Mutations in a minibinder against a bacterial DUF503 protein

The target is a bacterial DUF503 domain-containing protein.

Target sequence: MVVGIARYELVLHAPQNLKEKRGIVRKILGRCRERFPISAAEVGCHDLWQRASIGVAVVVADEAEADSVFARIEEEIDRIGLAEVCDRETEFVHL

Starting binder sequence: SKDTEKVSGSPEFDKALREVAATFFDGIAEGKSPDEIREETMKKIKEERKKVEGKFTKKQLDIFEAVHKKVLIKLMKVFFSEEDYKRSKKEVLS

Predicted starting complex, target first:
């Protein structure tokens, strides 16, 4: 068993104020929580309109399964079409 | 070890880990300080240990707590500044 931990750095598509940015981030987090068995939150860039950092944690059988979940999350964010993932950093805890 | 595998493979462990991670991430989202996040997440670990006392031996409960602390340390490594991480790690390990 492994805990996978990821930080995604997002560039958001043209929010016109901080309230609109927060709506985009809320939609992304809600969709990802709905489709994946993860814990997630906005973890950085809270005061920037064009950027958001997203933290994710998941419990899976191994690192390969964690990486698969993280890649599918990136695909889901792309499908929403309101942000781009510009960086992903991962860490693992072997149980 | 067999104790580690029994604990980490249980549904009780998975449920507790989700609660621990949620406490950590909610603290960040709410703008809490690194010290507050560490304290509240440590408190959550102890609470989750207590919920499962009837399902594990003392040795298994010690492993349960130690593994969740290991997860907390890694979460702090990823999401805290280097300075806050170094300070907070000492408090978790003490």
């Amino acid at each position: 068993m492994v805990v996978g931990i990821a930080r995604y750095e997002l560039v958001l598509h043209a929010p016109q104020n901080l309230k609109e940015k927060r709506g985009i981030v809320r939609k992304i987090l809600g969709r990802c929580r709905e489709r994946f068995p993860i814990s997630a939150a906005e973890v950085g860039c809270h005061d920037l309109w064009q950027r958001a950092s997203i933290g994710v944690a998941v419990v899976v059988a191994d690192e390969a399964e964690a990486d698969s979940v993280f890649a599918r999350i990136e695909e889901e964010i792309d499908r929403i079409g309101l942000a781009e993932v510009c960086d992903r950093e991962t860490e693992f805890v072997h149980l | 070890s067999k104790d580690t595998e029994k604990v980490s493979g249980s549904p009780e462990f998975d449920k507790a880990l989700r609660e621990v991670a949620a406490t950590f991430f909610d603290g960040i989202a709410e703008g809490k300080s690194p010290d507050e996040i560490r304290e509240e997440t440590m408190k959550k670990i102890k609470e989750e240990r207590k919920k499962v006392e009837g399902k594990f031996t003392k040795k298994q409960l010690d492993i349960f707590e130690a593994v969740h602390k290991k997860v907390l340390i890694k979460l702090m490594k990823v999401f805290f500044s280097e300075e806050d991480y170094k300070r907070s790690k000492k408090e978790v390990l003490s």

All structures and changes in binding described here are predicted, not measured.

The starting binder is the first reference for comparison. The first design carries T4E, in helix 1, where the threonine only grazes target L95. The T4E variant is likely to bind the target about as well as the reference. The glutamate finds no lasting partner, which suggests that this position lies too far out to matter much. T4 stays.

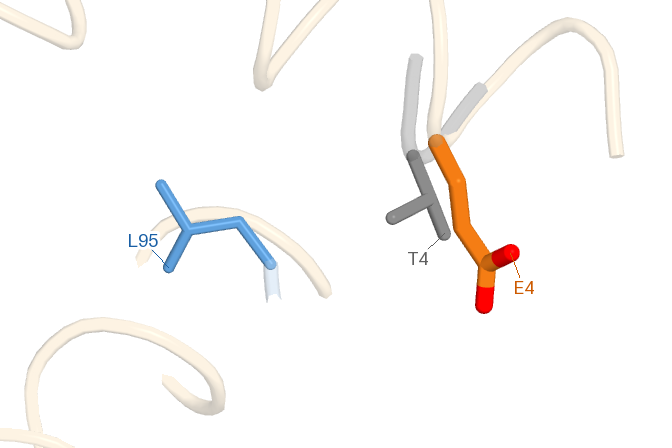
T4E beside target L95, with the old side chain in gray, the new one in orange and the target in blue. Dashes in these pictures mark polar contacts in a single prediction; the text follows the consensus of the predictions, so the two can differ.

A29L enlarges a helix 2 alanine that lightly brushes target A41, E42 and H46. Carrying A29L, the design is probably a weaker binder than the reference. The leucine makes only glancing contact with target E42 and H46, while binder K74 loses its packing against target I5. The extra bulk may disturb how the helices sit without adding useful contact, and A29 is retained.

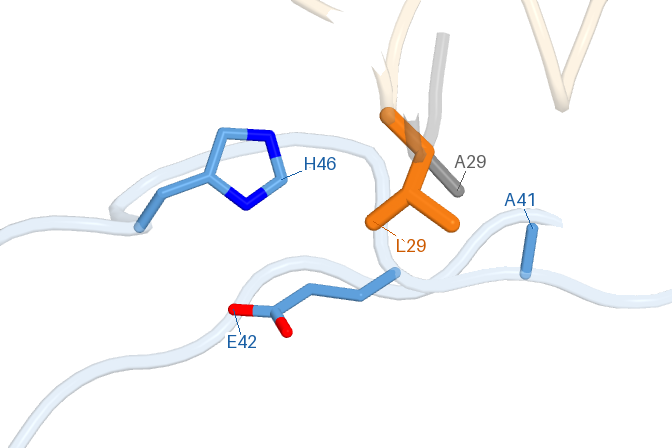
A29L with target A41, E42 and H46.

L75Q puts a polar side chain in helix 4, where the leucine rests on target I5. Against the reference, L75Q is predicted to give a better binder. The glutamine still rests on I5. Elsewhere, binder I28 gains contact with target A41, and binder F25 loses contact with target V43. These small exchanges do not clearly explain the gain. The L75Q design becomes the reference.

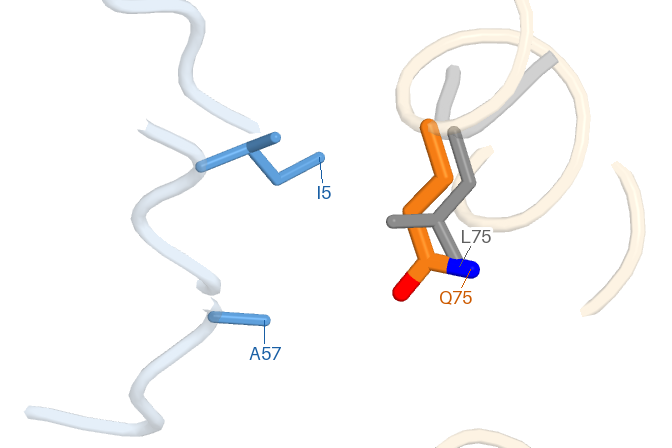
L75Q with target I5 and A57.

S8V replaces a helix 1 serine that lies against L95, the target's last residue. Relative to the reference, S8V is expected to make a far poorer binder. The valine also lies against L95, so the contacts do not account for the loss. Possibly the binder's local shape needs the serine's small size or its hydroxyl. S8 is kept.

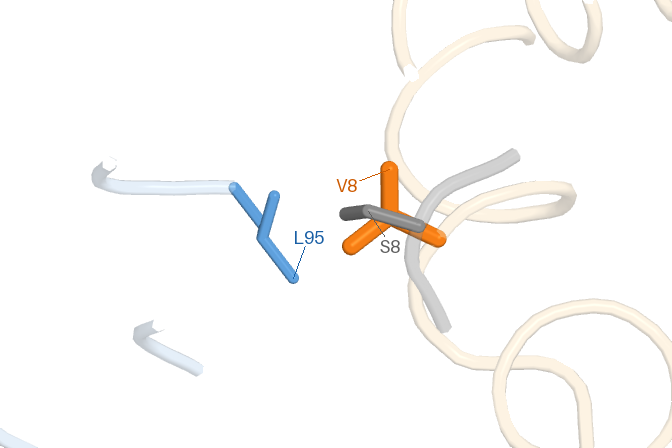
S8V beside target L95.

F79L changes a helix 4 phenylalanine that covers I5, R7, V43 and G55 on the target's strands. Owing to F79L, the complex is predicted to strengthen. The leucine reaches the same residues, and neighboring binder V78 now also meets target A6. A somewhat smaller hydrophobic side chain may let the helix settle more closely while still filling this site. The reference is now L75Q/F79L.

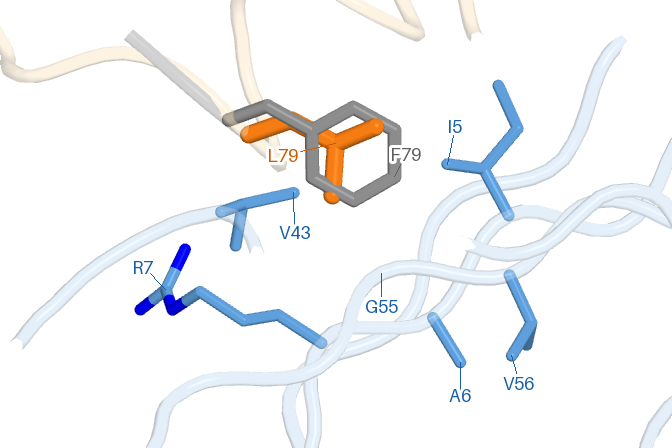
F79L among target I5, A6, R7, V43 and G55.

A21I adds bulk in helix 2, at an alanine that only just reaches target S39. The A21I variant is likely to bind the target more avidly than the reference. The isoleucine packs against target V3, and binder R18 comes to rest on target V59. The larger side chain probably buries nonpolar surface that alanine is too short to cover. The mutation is carried forward, making A21I/L75Q/F79L the reference.

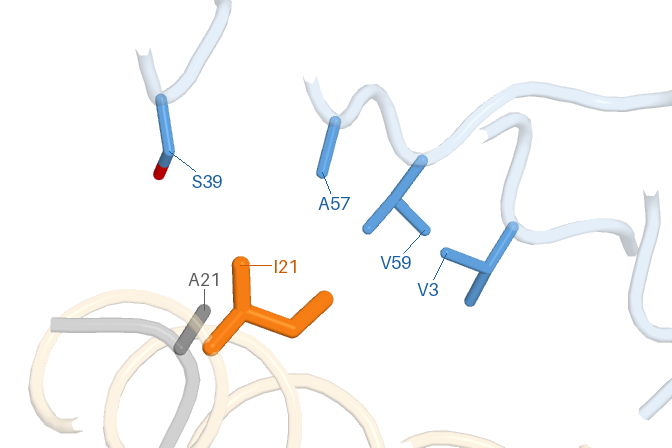
A21I with target V3, S39, A57 and V59.

Q75L returns leucine to the helix 4 position where glutamine sits against target I5. With Q75L, the design probably binds no differently from the reference. The leucine keeps the I5 contact, while binder L79 slips off target R7. Any advantage of glutamine therefore seems to depend on the surrounding residues, since it is no longer apparent with I21 and L79 in the binder. Q75 stays.

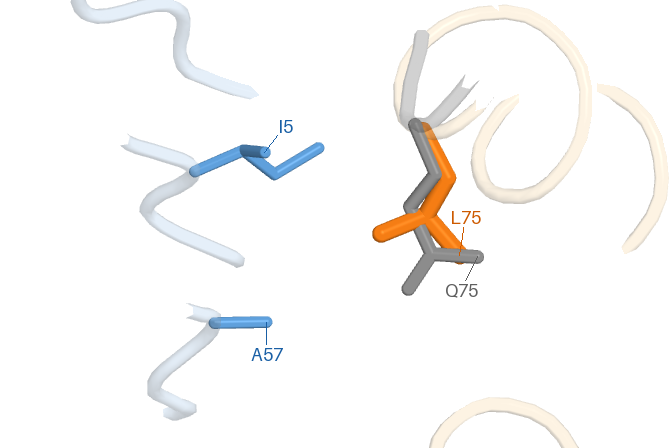
Q75L with target I5 and A57.

F25S removes a helix 2 ring that spreads across target S39, A40, G55, V56 and A57. Against the reference, F25S is predicted to leave a far poorer binder. The serine merely skims target S39, A40 and A41, and binder L79 loses contact with target R7. The mostly small residues of this patch probably form a shallow floor that a broad aromatic ring can cover and a short polar side chain cannot. F25 is retained.

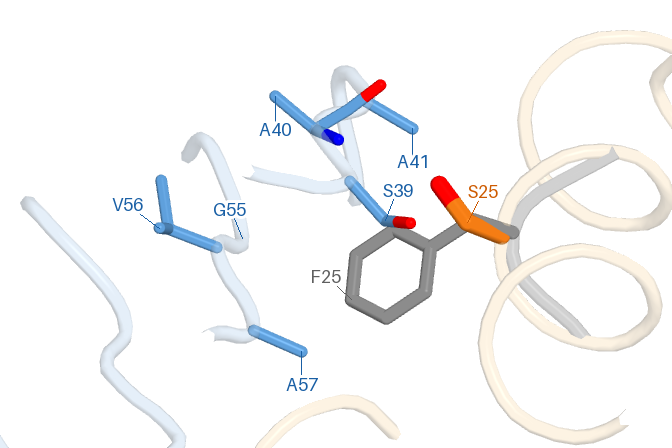
F25S over target S39, A40, A41, G55, V56 and A57.

K74D reverses the charge of a helix 4 lysine that lies along target I5, E91 and V93 and forms a salt bridge with E91. Relative to the reference, K74D is expected to make an equivalent binder. The aspartate still touches E91 and V93, but it loses I5 and puts its negative charge near that of E91. The salt bridge may be worth little, as is common when water can screen the charges. K74 stays.

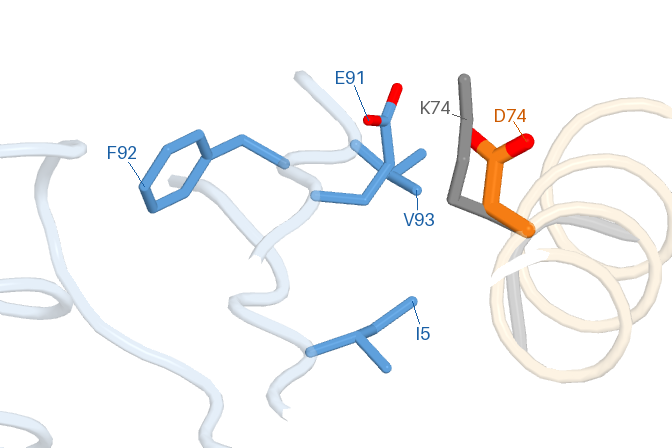
K74D with target I5, E91, F92 and V93.

I28L moves the branch point of a helix 2 side chain that rests on target A41 and V43. With I28L, the complex is predicted to hold together as before. The leucine keeps both contacts, although binder R18 leaves target V59 and binder L79 leaves target R7. Either isomer apparently supplies enough nonpolar surface here, and the reference keeps I28.

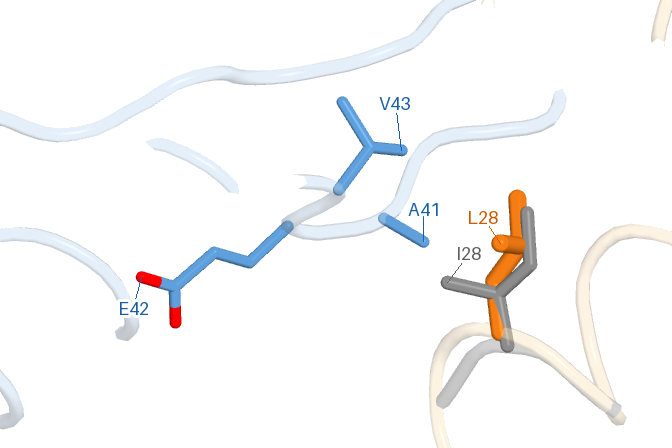
I28L with target A41, E42 and V43.

K70H replaces a helix 4 lysine that leans on target V93. The K70H variant is likely to bind about as well as the reference. Histidine leans on the same valine, which suggests that this contact does not require a full positive charge. The mutation is not carried forward.

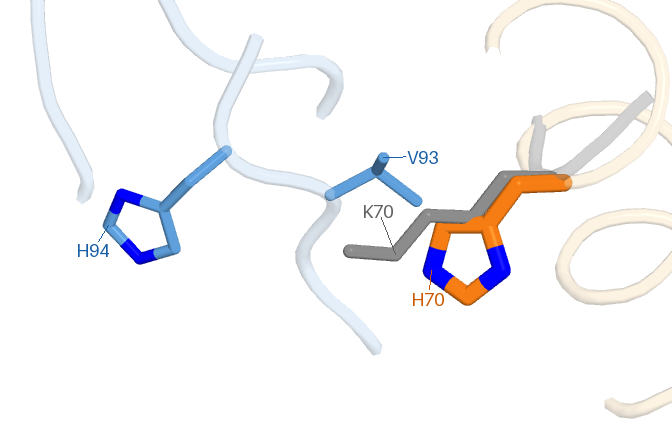
K70H beside target V93 and H94.

L79P puts proline in helix 4, where the leucine contacts target I5, R7 and V43. Carrying L79P, the design is probably a much weaker binder than the reference. Of those partners, proline keeps only V43, and binder V78 loses target A6 and E91. Binder F13 gains target M1 and binder F25 gains target A41, apparently without compensating. Proline is short and lacks the amide hydrogen used in helical hydrogen bonds, so it may both underfill the site and distort the helix. L79 is kept.

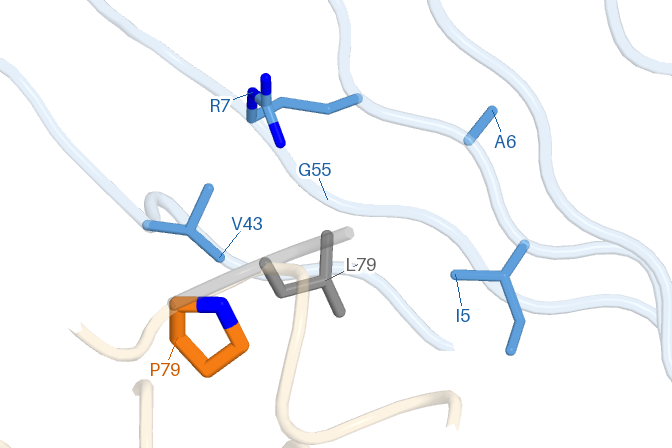
L79P among target I5, A6, R7, V43 and G55.

V67I slightly lengthens a helix 4 valine that has only faint contact with target L95. Against the reference, V67I is predicted to leave binding essentially unchanged. The isoleucine's contact with L95 is also faint, so one more carbon seems too little to establish real packing. V67 stays.

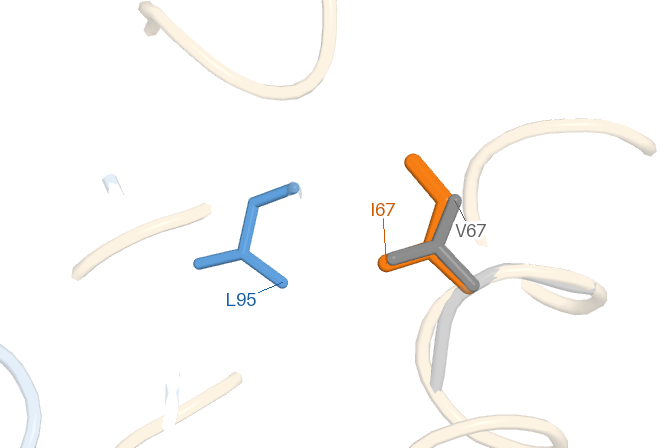
V67I beside target L95.

L79R places a long, positively charged side chain where the helix 4 leucine meets target I5, R7 and V43. Relative to the reference, L79R is expected to make a far poorer binder. The arginine forms a salt bridge with target E89 but sits near the positive charge of target R7, and the whole binder shifts.

In the new position, binder S8 and F13 leave target L95, and binder L17 trades target V59 for A57. Binder D14 gains a backbone hydrogen bond with target S39, while binder R18 approaches the like-charged target R33. Lost hydrophobic packing and charge repulsion probably outweigh the new polar contacts. L79 is again retained.

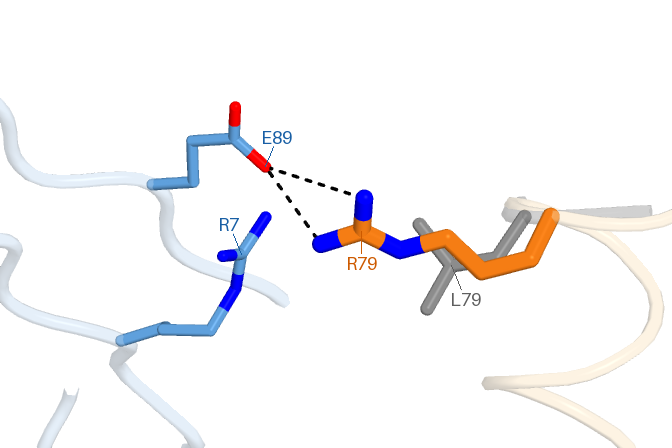
L79R with target R7 and E89, with the old binder overlaid on the new pose.

D14E extends a helix 2 aspartate that brushes target M1 and V59. With D14E, the modelled complex stays about as stable as the reference. The glutamate now packs against target M1, as does binder F13. M1 lies in a loop at the start of the target chain, and contact with a possibly mobile end may add little. D14 stays.

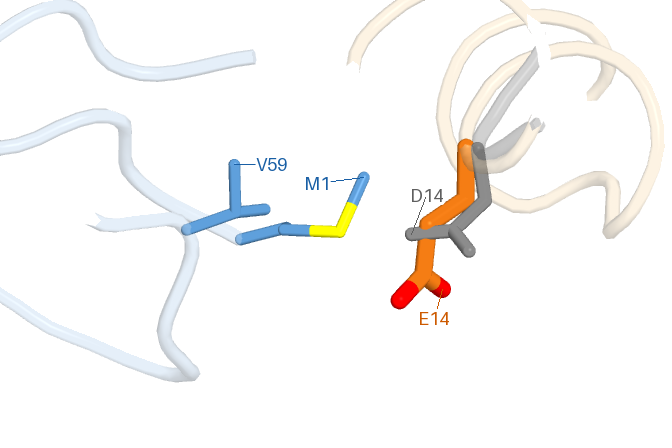
D14E with target M1 and V59.

K70F puts an aromatic ring in place of the helix 4 lysine that rests on target V93. The K70F variant is likely to bind the target about as avidly as the reference. Phenylalanine touches V93 and gains no other partner. Since lysine, histidine and phenylalanine fare alike, this position appears tolerant of quite different chemistry. K70 is kept.

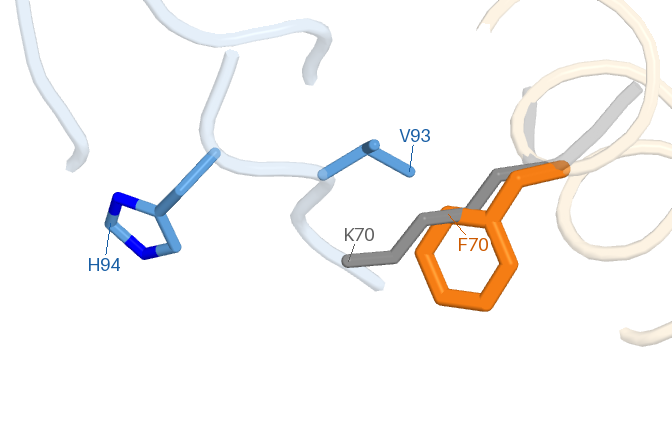
K70F beside target V93 and H94.

The best design overall is A21I/L75Q/F79L. It is predicted to bind far better than the starting binder, and its interface is modelled with confidence.

Final binder sequence: SKDTEKVSGSPEFDKALREVIATFFDGIAEGKSPDEIREETMKKIKEERKKVEGKFTKKQLDIFEAVHKKVLIKQMKVLFSEEDYKRSKKEVLS

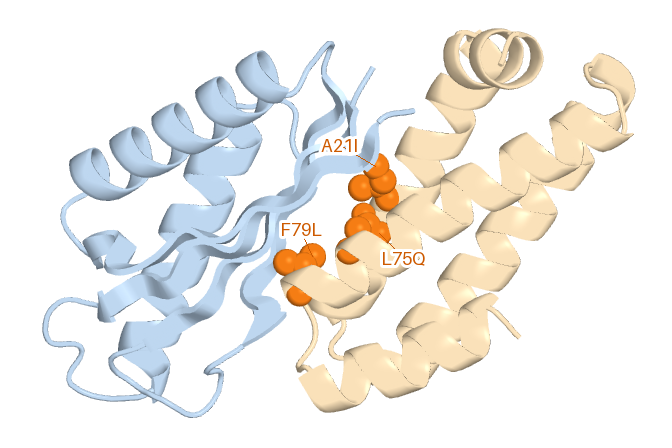
The final complex, with the target in pale blue, the binder in pale orange and the side chains of A21I/L75Q/F79L as orange spheres.

The predictions favor a binder that lays well-fitted hydrophobic side chains from helices 2 and 4 across the target's strands. Binder position 25 does best with a broad ring over the patch around target S39, A40, G55 and A57. Position 79 favors leucine against target I5, R7 and V43, and position 21 favors isoleucine over alanine beside target V3. Position 28 accepts isoleucine or leucine. Binder F13, L17, V71 and V78 extend this nonpolar face, although no mutation tests them.

Elsewhere in the binder, the predictions favor keeping the small residues S8 and A29. Glutamine at 75 is as good as leucine or better, depending on the rest of the sequence. Positions 4, 14, 67, 70 and 74 tolerate the mutations tried, even one that removes a salt bridge to target E91. The changes to avoid, by these predictions, are a small polar residue at 25, proline or arginine at 79, valine at 8 and a bulky residue such as leucine at 29.